# Designing a minibinder against a GIY-YIG nuclease family protein

The target is a GIY-YIG nuclease family protein from Escherichia coli, possibly a single domain of it.

Target sequence: MKQQYLYLVYAVNRHTGNNAIKLGFTTNPSQRLQQLCKRNKHWQYSAMAVFKHPTKNYVKDDEQRIHEHFKRDRISSSYSFSESPTEHYNSYIDVDIFNTLIKLGYEWVNAPIQQQVPQSAMFEWC

Starting binder, 65 residues: QEHPDIKARPFGPSEGNVKRYVLEYKEDDKTNYLLVRAVLVEQSEDGTWIKLKLEDGEEVWAELQ

Modelled complex:
């Protein structure tokens, strides 16, 4: 069974200027970061946090529960150009989502971005 | 000046004087994390330590990363 990760990533809508945070899952955080960087037509992504659960390899159910718990904080979008418009939340909820993951037992894996040396970590949109 | 074993890493957007930090600390033998919004209220002479005022009013010292 392949290890699944959850991630949080800050985003800005290129059409409206709205700030957001996206919650998703992936089996390959580095590849997901590259994919997010390539998706610059609608959302500008930056600053990605990756989370691993110490005892669970399958975490998609937790992602769905978190989406349901925070559903009232989802960004309502008139622009349906995003792949997952229902996974973007107002950025002010970032503390609550991050800390909910910690309370659920997830560990923040220091981002595997190249050494975190660029202070332009917010430029992880590439 | 003795400080708790708390590390702080800036992470995410800032809103005026309110900044976001991921606090890293030990709990038992496990490293733990907490994202907070905080205002910097004091800094050590060499800048390696910062005192943060959290949203609940609590003030904590942390090693700036």
């Amino acid at each position: 069974m392949k290890q699944q990760y959850l991630y949080l990533v800050y985003a800005v809508n290129r059409h409206t200027g709205n700030n957001a945070i996206k919650l998703g899952f992936t089996t390959n955080p580095s590849q997901r970061l590259q994919q997010l960087c390539k998706r610059n037509k609608h959302w500008q992504y930056s600053a990605m946090a990756v989370f691993k659960h110490p005892t669970k390899n399958y975490v998609k159910d937790d992602e769905q529960r978190i989406h349901e718990h925070f559903k009232r904080d989802r960004i309502s979008s008139s622009y349906s150009f995003s792949e997952s418009p229902t996974e973007h939340y107002n950025s002010y909820i970032d503390v609550d989502i991050f800390n909910t993951l910690i309370k659920l037992g997830y560990e923040w894996v220091n981002a595997p971005i190249q050494q975190q040396v660029p202070q332009s970590a917010m430029f992880e949109w590439c | 000046q003795e400080h708790p074993d708390i590390k702080a890493r800036p992470f995410g957007p800032s809103e005026g004087n309110v900044k976001r930090y991921v606090l890293e600390y030990k709990e038992d033998d496990k490293t733990n994390y907490l994202l907070v919004r905080a205002v910097l209220v004091e800094q050590s002479e060499d800048g390696t330590w910062i005192k943060l005022k959290l949203e609940d009013g609590e003030e904590v010292w942390a090693e700036l990363q």

The site centres on the target's helical residues D94, V95, F98 and N99, with Y10, A47, M48, A49, Y92 and W108 around them. All structures and outcomes here are computed, and no affinity has been measured. Each trial makes swaps in the best design so far, initially the starting binder, and is compared with it.

## The binder's loop and strands

Q: In trial 1, after F11M, L34F and L35E, does the binder bind the target more or less avidly?

A: Far less avidly, the prediction suggests, and no reliable complex emerges. Binder F11 had rested against target Y10, A47, M48 and A49, L34 against N99, and L35 against D94, V95 and F98. Glutamate may be unwelcome beside that acidic and greasy patch, though no swap is tested alone.

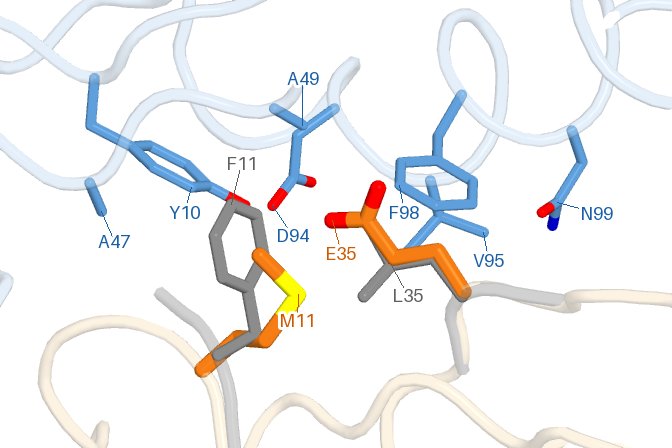
Binder swaps L35E and F11M, laid onto the earlier pose near Y10, D94 and F98, with old side chains gray, new ones orange and target residues blue. Here and below, any dashes link polar atoms that lie close in one sampled model; the text goes by what most predictions agree on, which may be fewer bonds.

Q: Is binding lost with R20K, V22W and Y33V in trial 2?

A: Yes, predicted binding declines steeply, leaving no trustworthy placement. Binder R20 had formed a salt bridge with target D94, while V22 and Y33 met W108. Lysine keeps the charge, so crowding at 22 or loss of the ring at 33 seems likelier to blame.

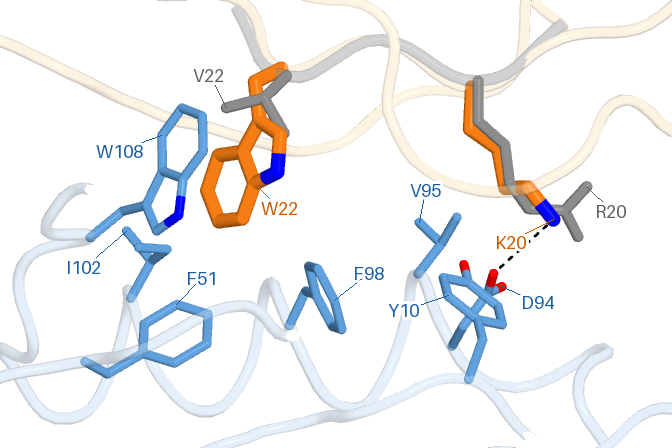
V22W and R20K near target D94, F98 and W108.

Q: Does the binder bind the target better with P13V, L35Y and R37K in trial 3?

A: No, worse, as modelled. The binder moves, V13 keeps the contact with target Y10, and Y35 adds a hydrogen bond to it. However, K37 lacks arginine's hydrogen bond to the target's Y92 backbone and its salt bridge to D94, and binder F11 leaves M48. These losses may outweigh the gain.

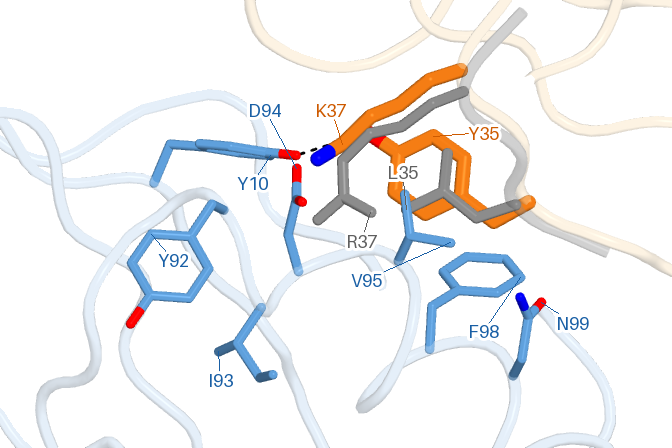
L35Y and R37K near target Y10, Y92 and D94.

Q: In trial 4, do R9A, F11K, K30R and R37P make binding more or less avid?

A: Much less avid, by prediction, with no dependable complex. Binder positions 9 and 30 had little or no contact. Lysine at 11 puts charge where a ring met a largely nonpolar patch, and proline at 37 could distort its strand.

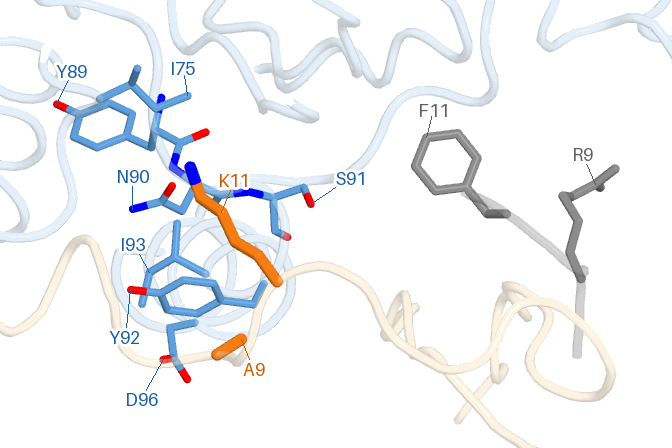
F11K and R9A laid onto the earlier pose, with target Y89, Y92 and D96.

Q: Is binding lost with L34M, V36I and R37A in trial 5?

A: No, it is predicted to be preserved, and the starting binder stays. Binder M34 and I36 only graze the target. A37 gives up arginine's bonds to target Y92 and D94, so those appear dispensable here.

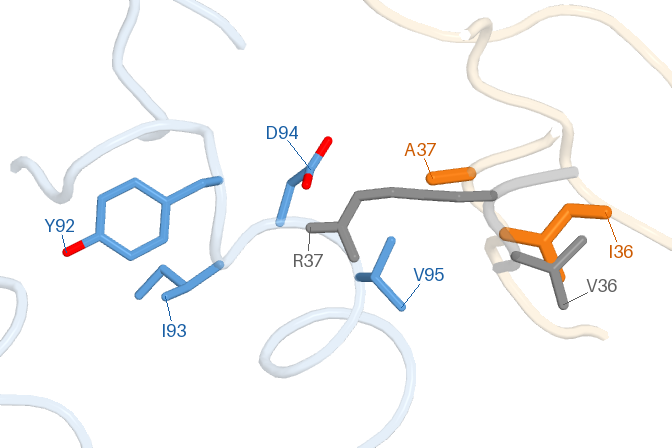
R37A and V36I near target Y92, D94 and V95.

## The surface around target F98 and W108

Q: Does the binder bind the target better with V22I, Y33W and L35A in trial 6?

A: Yes, better in the model, and all three swaps are carried forward. Binder W33 reaches target I102 and E107 as well as W108, and I22 still meets F98 and W108. A35 keeps V95, F98 and the backbone hydrogen bond to N99. The binder resettles, bringing its R9 against W108 and drawing F11 away from A47, M48 and A49. The broader ring at 33 plausibly helps, but the credit is shared.

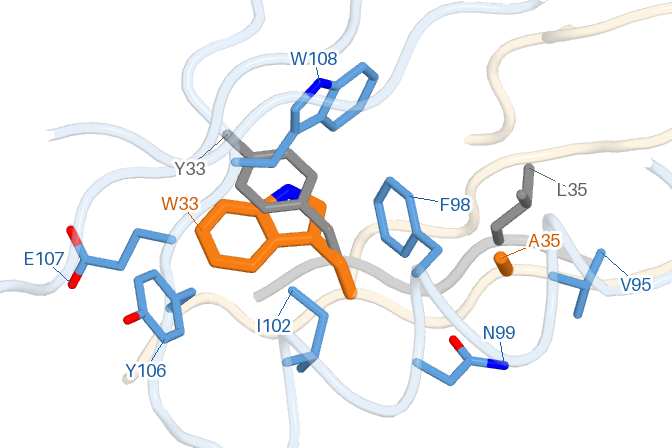
L35A and Y33W near target F98, I102, E107 and W108.

Q: In trial 7, after R9N and R20Q, is binding more or less avid?

A: Apparently neither; predicted binding looks unchanged, so neither swap is kept. Binder N9 still lies against target W108. Q20 retains V95 but loses the salt bridge to D94, suggesting that this charge pair is optional.

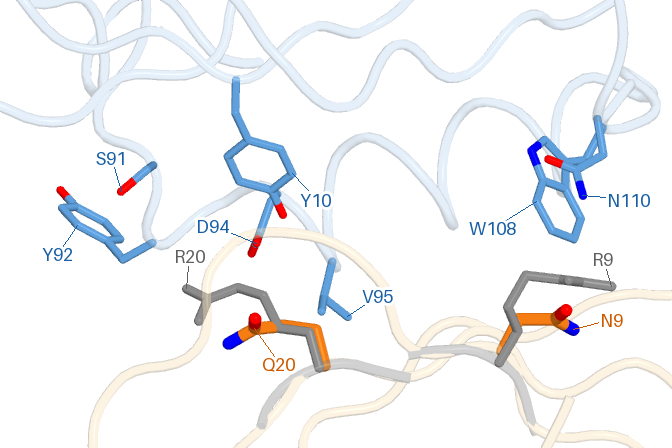
R20Q and R9N near target D94, V95 and W108.

Q: Is binding lost with I22V and A35K in trial 8?

A: Yes, computed binding declines. The shorter binder V22 no longer reaches target F98, while K35 keeps alanine's contacts but brings charge to a greasy surface. As the binder shifts, W33 trades I102 for A111, R9 leaves W108 and P13 leaves Y10. Thinner nonpolar contact may explain the decline.

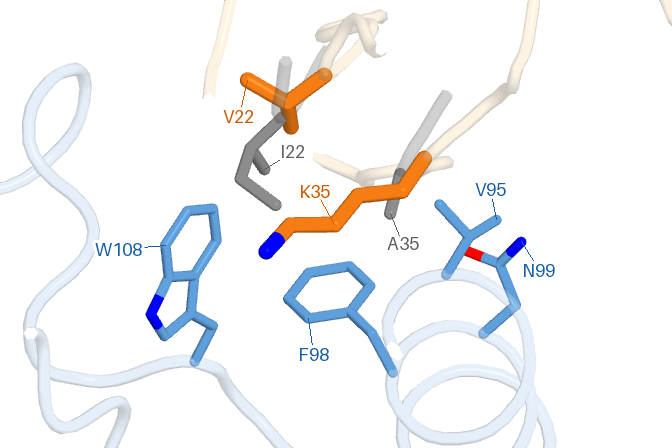
A35K and I22V near target V95, F98 and W108.

Q: Does the binder bind the target better with F11D and A35E in trial 9?

A: No, far worse in the prediction, which finds no convincing arrangement. Binder F11 had skimmed target Y10, D94 and V95, and A35 had sat against V95 and F98. Both acids could be repelled by D94 and costly to bury.

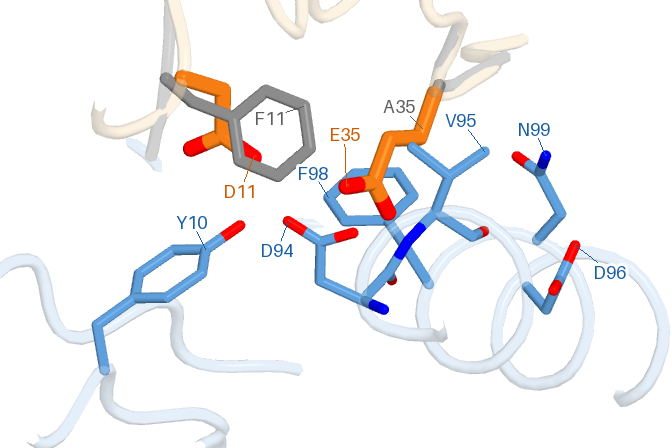
A35E and F11D laid onto the earlier pose, near target D94, V95 and F98.

## The flank at target Y92 and D94

Q: In trial 10, after R9E, A35S and R37Y, does the binder bind more or less avidly?

A: Less avidly, the model suggests. Binder E9 all but lets go of target W108. Yet S35 keeps alanine's contacts, Y37 hydrogen bonds to D94 as well as the Y92 backbone, and F11 regains A47 and A49. The contacts do not clearly explain the drop.

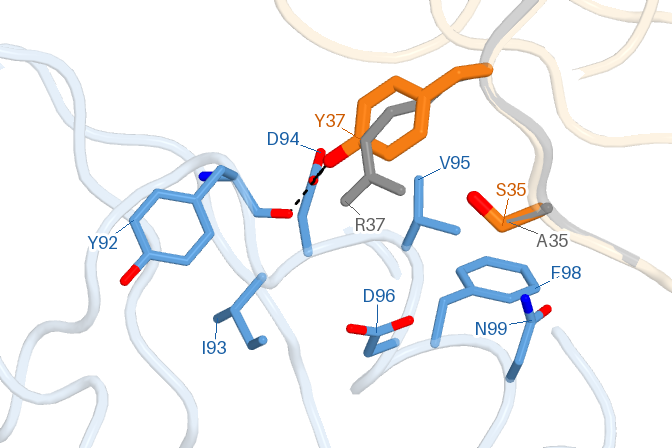
R37Y and A35S near target Y92, D94 and V95.

Q: Is binding lost with F11Y, E15V and A35V in trial 11?

A: Yes, predicted binding falls sharply, and the binder cannot be placed reliably. Binder F11 and E15 had only brushed the target, while A35 met V95 and F98. An added hydroxyl at 11 or branching at 35 might fit poorly, but the cause is unresolved.

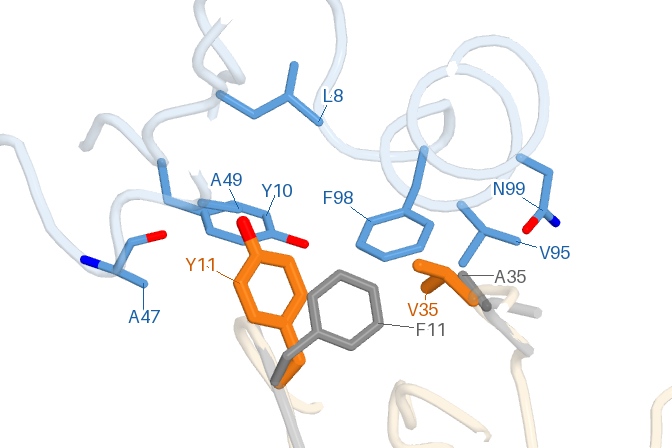
F11Y and A35V laid onto the earlier pose, near target Y10, V95 and F98.

Q: Does the binder bind the target better with E15F, R20Y, V36L and R37M in trial 12?

A: No, it is expected to bind far worse, with no credible complex. Binder positions 15 and 36 were marginal, but R20 had paired with target D94 and R37 had bonded to Y92. Each arginine has been replaced before without clear cost, so losing both, or adding bulk, may be the trouble.

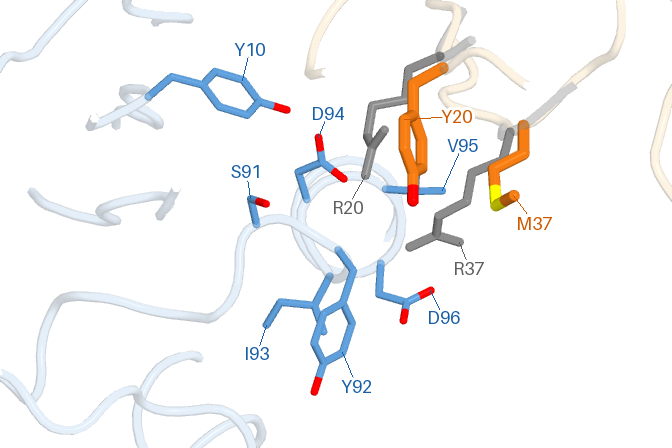
R20Y and R37M near target Y92, D94 and V95.

Q: In trial 13, do F11N and R37W make binding more or less avid?

A: Far less avid, as computed, and the placement is uncertain. Asparagine removes a nonpolar ring from binder position 11, near target Y10 and V95. Tryptophan may be awkward where the flexible R37 reached the Y92 backbone.

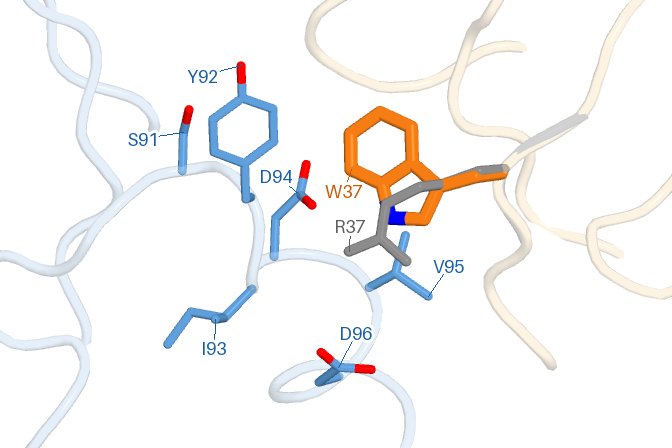
R37W laid onto the earlier pose, near target Y92, D94 and V95.

## The target helix and its neighbours

Q: Is binding lost with F11M and R20K in trial 14?

A: No, predicted binding is gained, and both swaps are kept. Binder M11 settles against target D94, V95 and F98, where phenylalanine made only glancing contact, perhaps because methionine can bend to fit. K20 preserves the salt bridge to D94. Both swaps appeared in earlier setbacks, so the accompanying residues seem to matter.

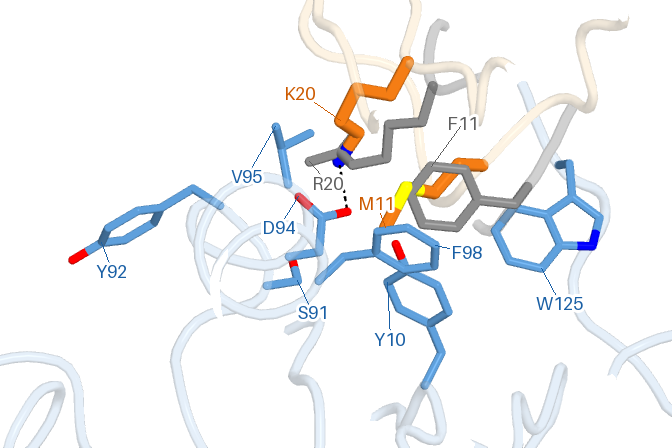
R20K and F11M near target D94, V95 and F98.

Q: Does the binder bind the target better with L34E and K51H in trial 15?

A: No, about the same by prediction, and neither is adopted. Binder position 34 just brushes target N99 before and after, and 51 makes no lasting contact, which probably explains the tolerance.

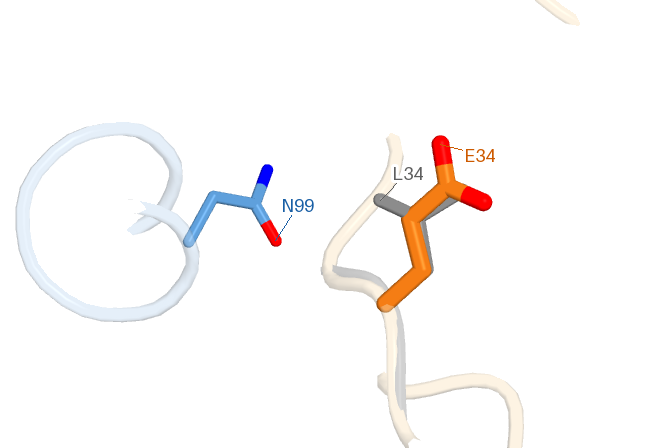
L34E beside target N99.

Q: In trial 16, after K19Y, A35L and R37K, is binding more or less avid?

A: Far less avid in the model. Binder position 19 stays clear of the target, and L35 keeps alanine's contacts. K37 loses the hydrogen bond to target Y92 and the salt bridge R37 had been making with D96. The binder slides, with M11 trading D94 and V95 for Y10. As in trial 3, lysine may be a poor substitute for arginine's broad, hydrogen-bonding tip.

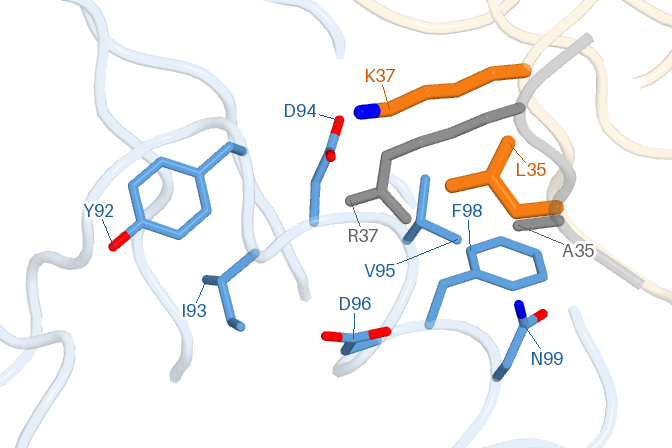
A35L and R37K near target Y92, V95 and D96.

Q: Is binding lost with R9V, M11K and I22F in trial 17?

A: Yes, modelled binding declines. Binder K11 forms a salt bridge with target D94 but abandons V95 and F98, and V9 leaves W108. F22 keeps isoleucine's partners, yet the binder shifts and W33 loses I102 and E107. New polar bonds, including those to target S91 and Y92, apparently fail to compensate.

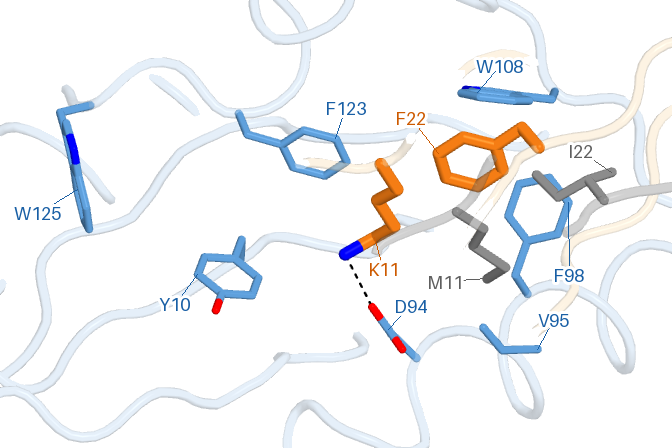
M11K and I22F near target D94, F98 and W108.

Q: Does the binder bind the target better with R9Y, P10Q, M11W and A35L in trial 18?

A: Yes, predicted binding is better, and all four are carried forward. With the binder repositioned, W11 lies against target L8, Y10, A47, A49 and F98 and hydrogen bonds to the A47 backbone. Tryptophan offers both a wide nonpolar face and a donor, which may suit this patch. Binder Y9 meets W108 and bonds to N110, Q10 grazes A121 and F123, and L35 keeps alanine's contacts. R37 switches its salt bridge from D96 to D94. No single swap can claim the gain.

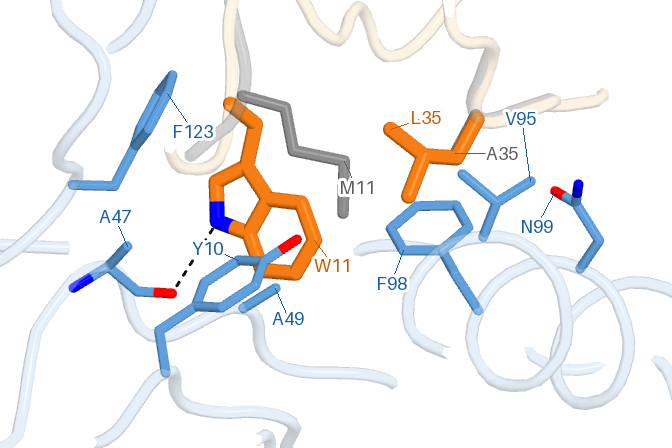
M11W and A35L, with the old binder laid onto the new pose, near target Y10, A47, A49 and F98.

Q: In trial 19, after Y9S and L35N, does the binder bind more or less avidly?

A: Apparently neither; computed binding looks unchanged, and the swaps are not kept. Binder S9 retains target W108 without the bond to N110. N35 still meets V95 and F98, and the hydrogen bond to N99 persists, as a backbone bond can when its side chain changes.

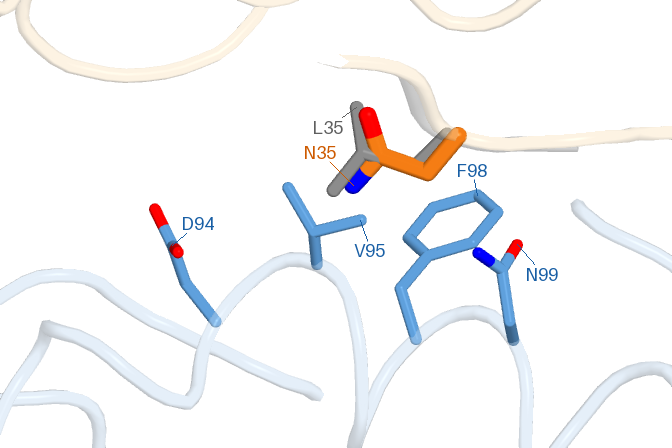
L35N near target V95, F98 and N99.

## What this target wants

The best design overall comes from trial 18 and is predicted to bind far better than the start, with a confidently modelled interface. It carries R9Y, P10Q, M11W in place of the original F11, R20K, V22I and Y33W, with leucine restored at 35.

Final binder: QEHPDIKAYQWGPSEGNVKKYILEYKEDDKTNWLLVRAVLVEQSEDGTWIKLKLEDGEEVWAELQ

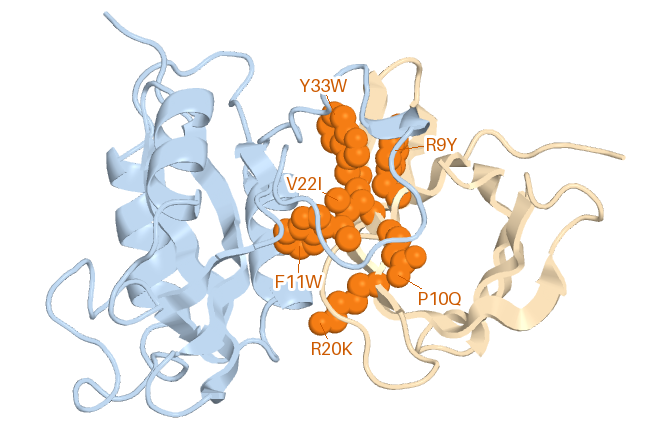
The whole final complex, with the target pale blue, the binder pale orange and side chains that differ from the start as orange spheres.

The predictions favor broad nonpolar contact: tryptophan at binder position 11 against the target's Y10, A47, A49 and F98 patch, isoleucine at 22 against F98 and W108, and tryptophan at 33 against I102, E107 and W108. Binder position 35 sits on V95 and F98 and bonds through its backbone to N99, accepting alanine, leucine or asparagine depending on its surroundings.

On the polar flank, they favor lysine or arginine at binder position 20 beside target D94, and arginine at 37 by Y92, although glutamine and alanine respectively were tolerated. Positions 9 and 34 allow some variety.

The predictions argue against charged residues at binder positions 11 and 35, large rings at 22, and lysine at 37. Since every trial combines swaps, each of these preferences remains an inference.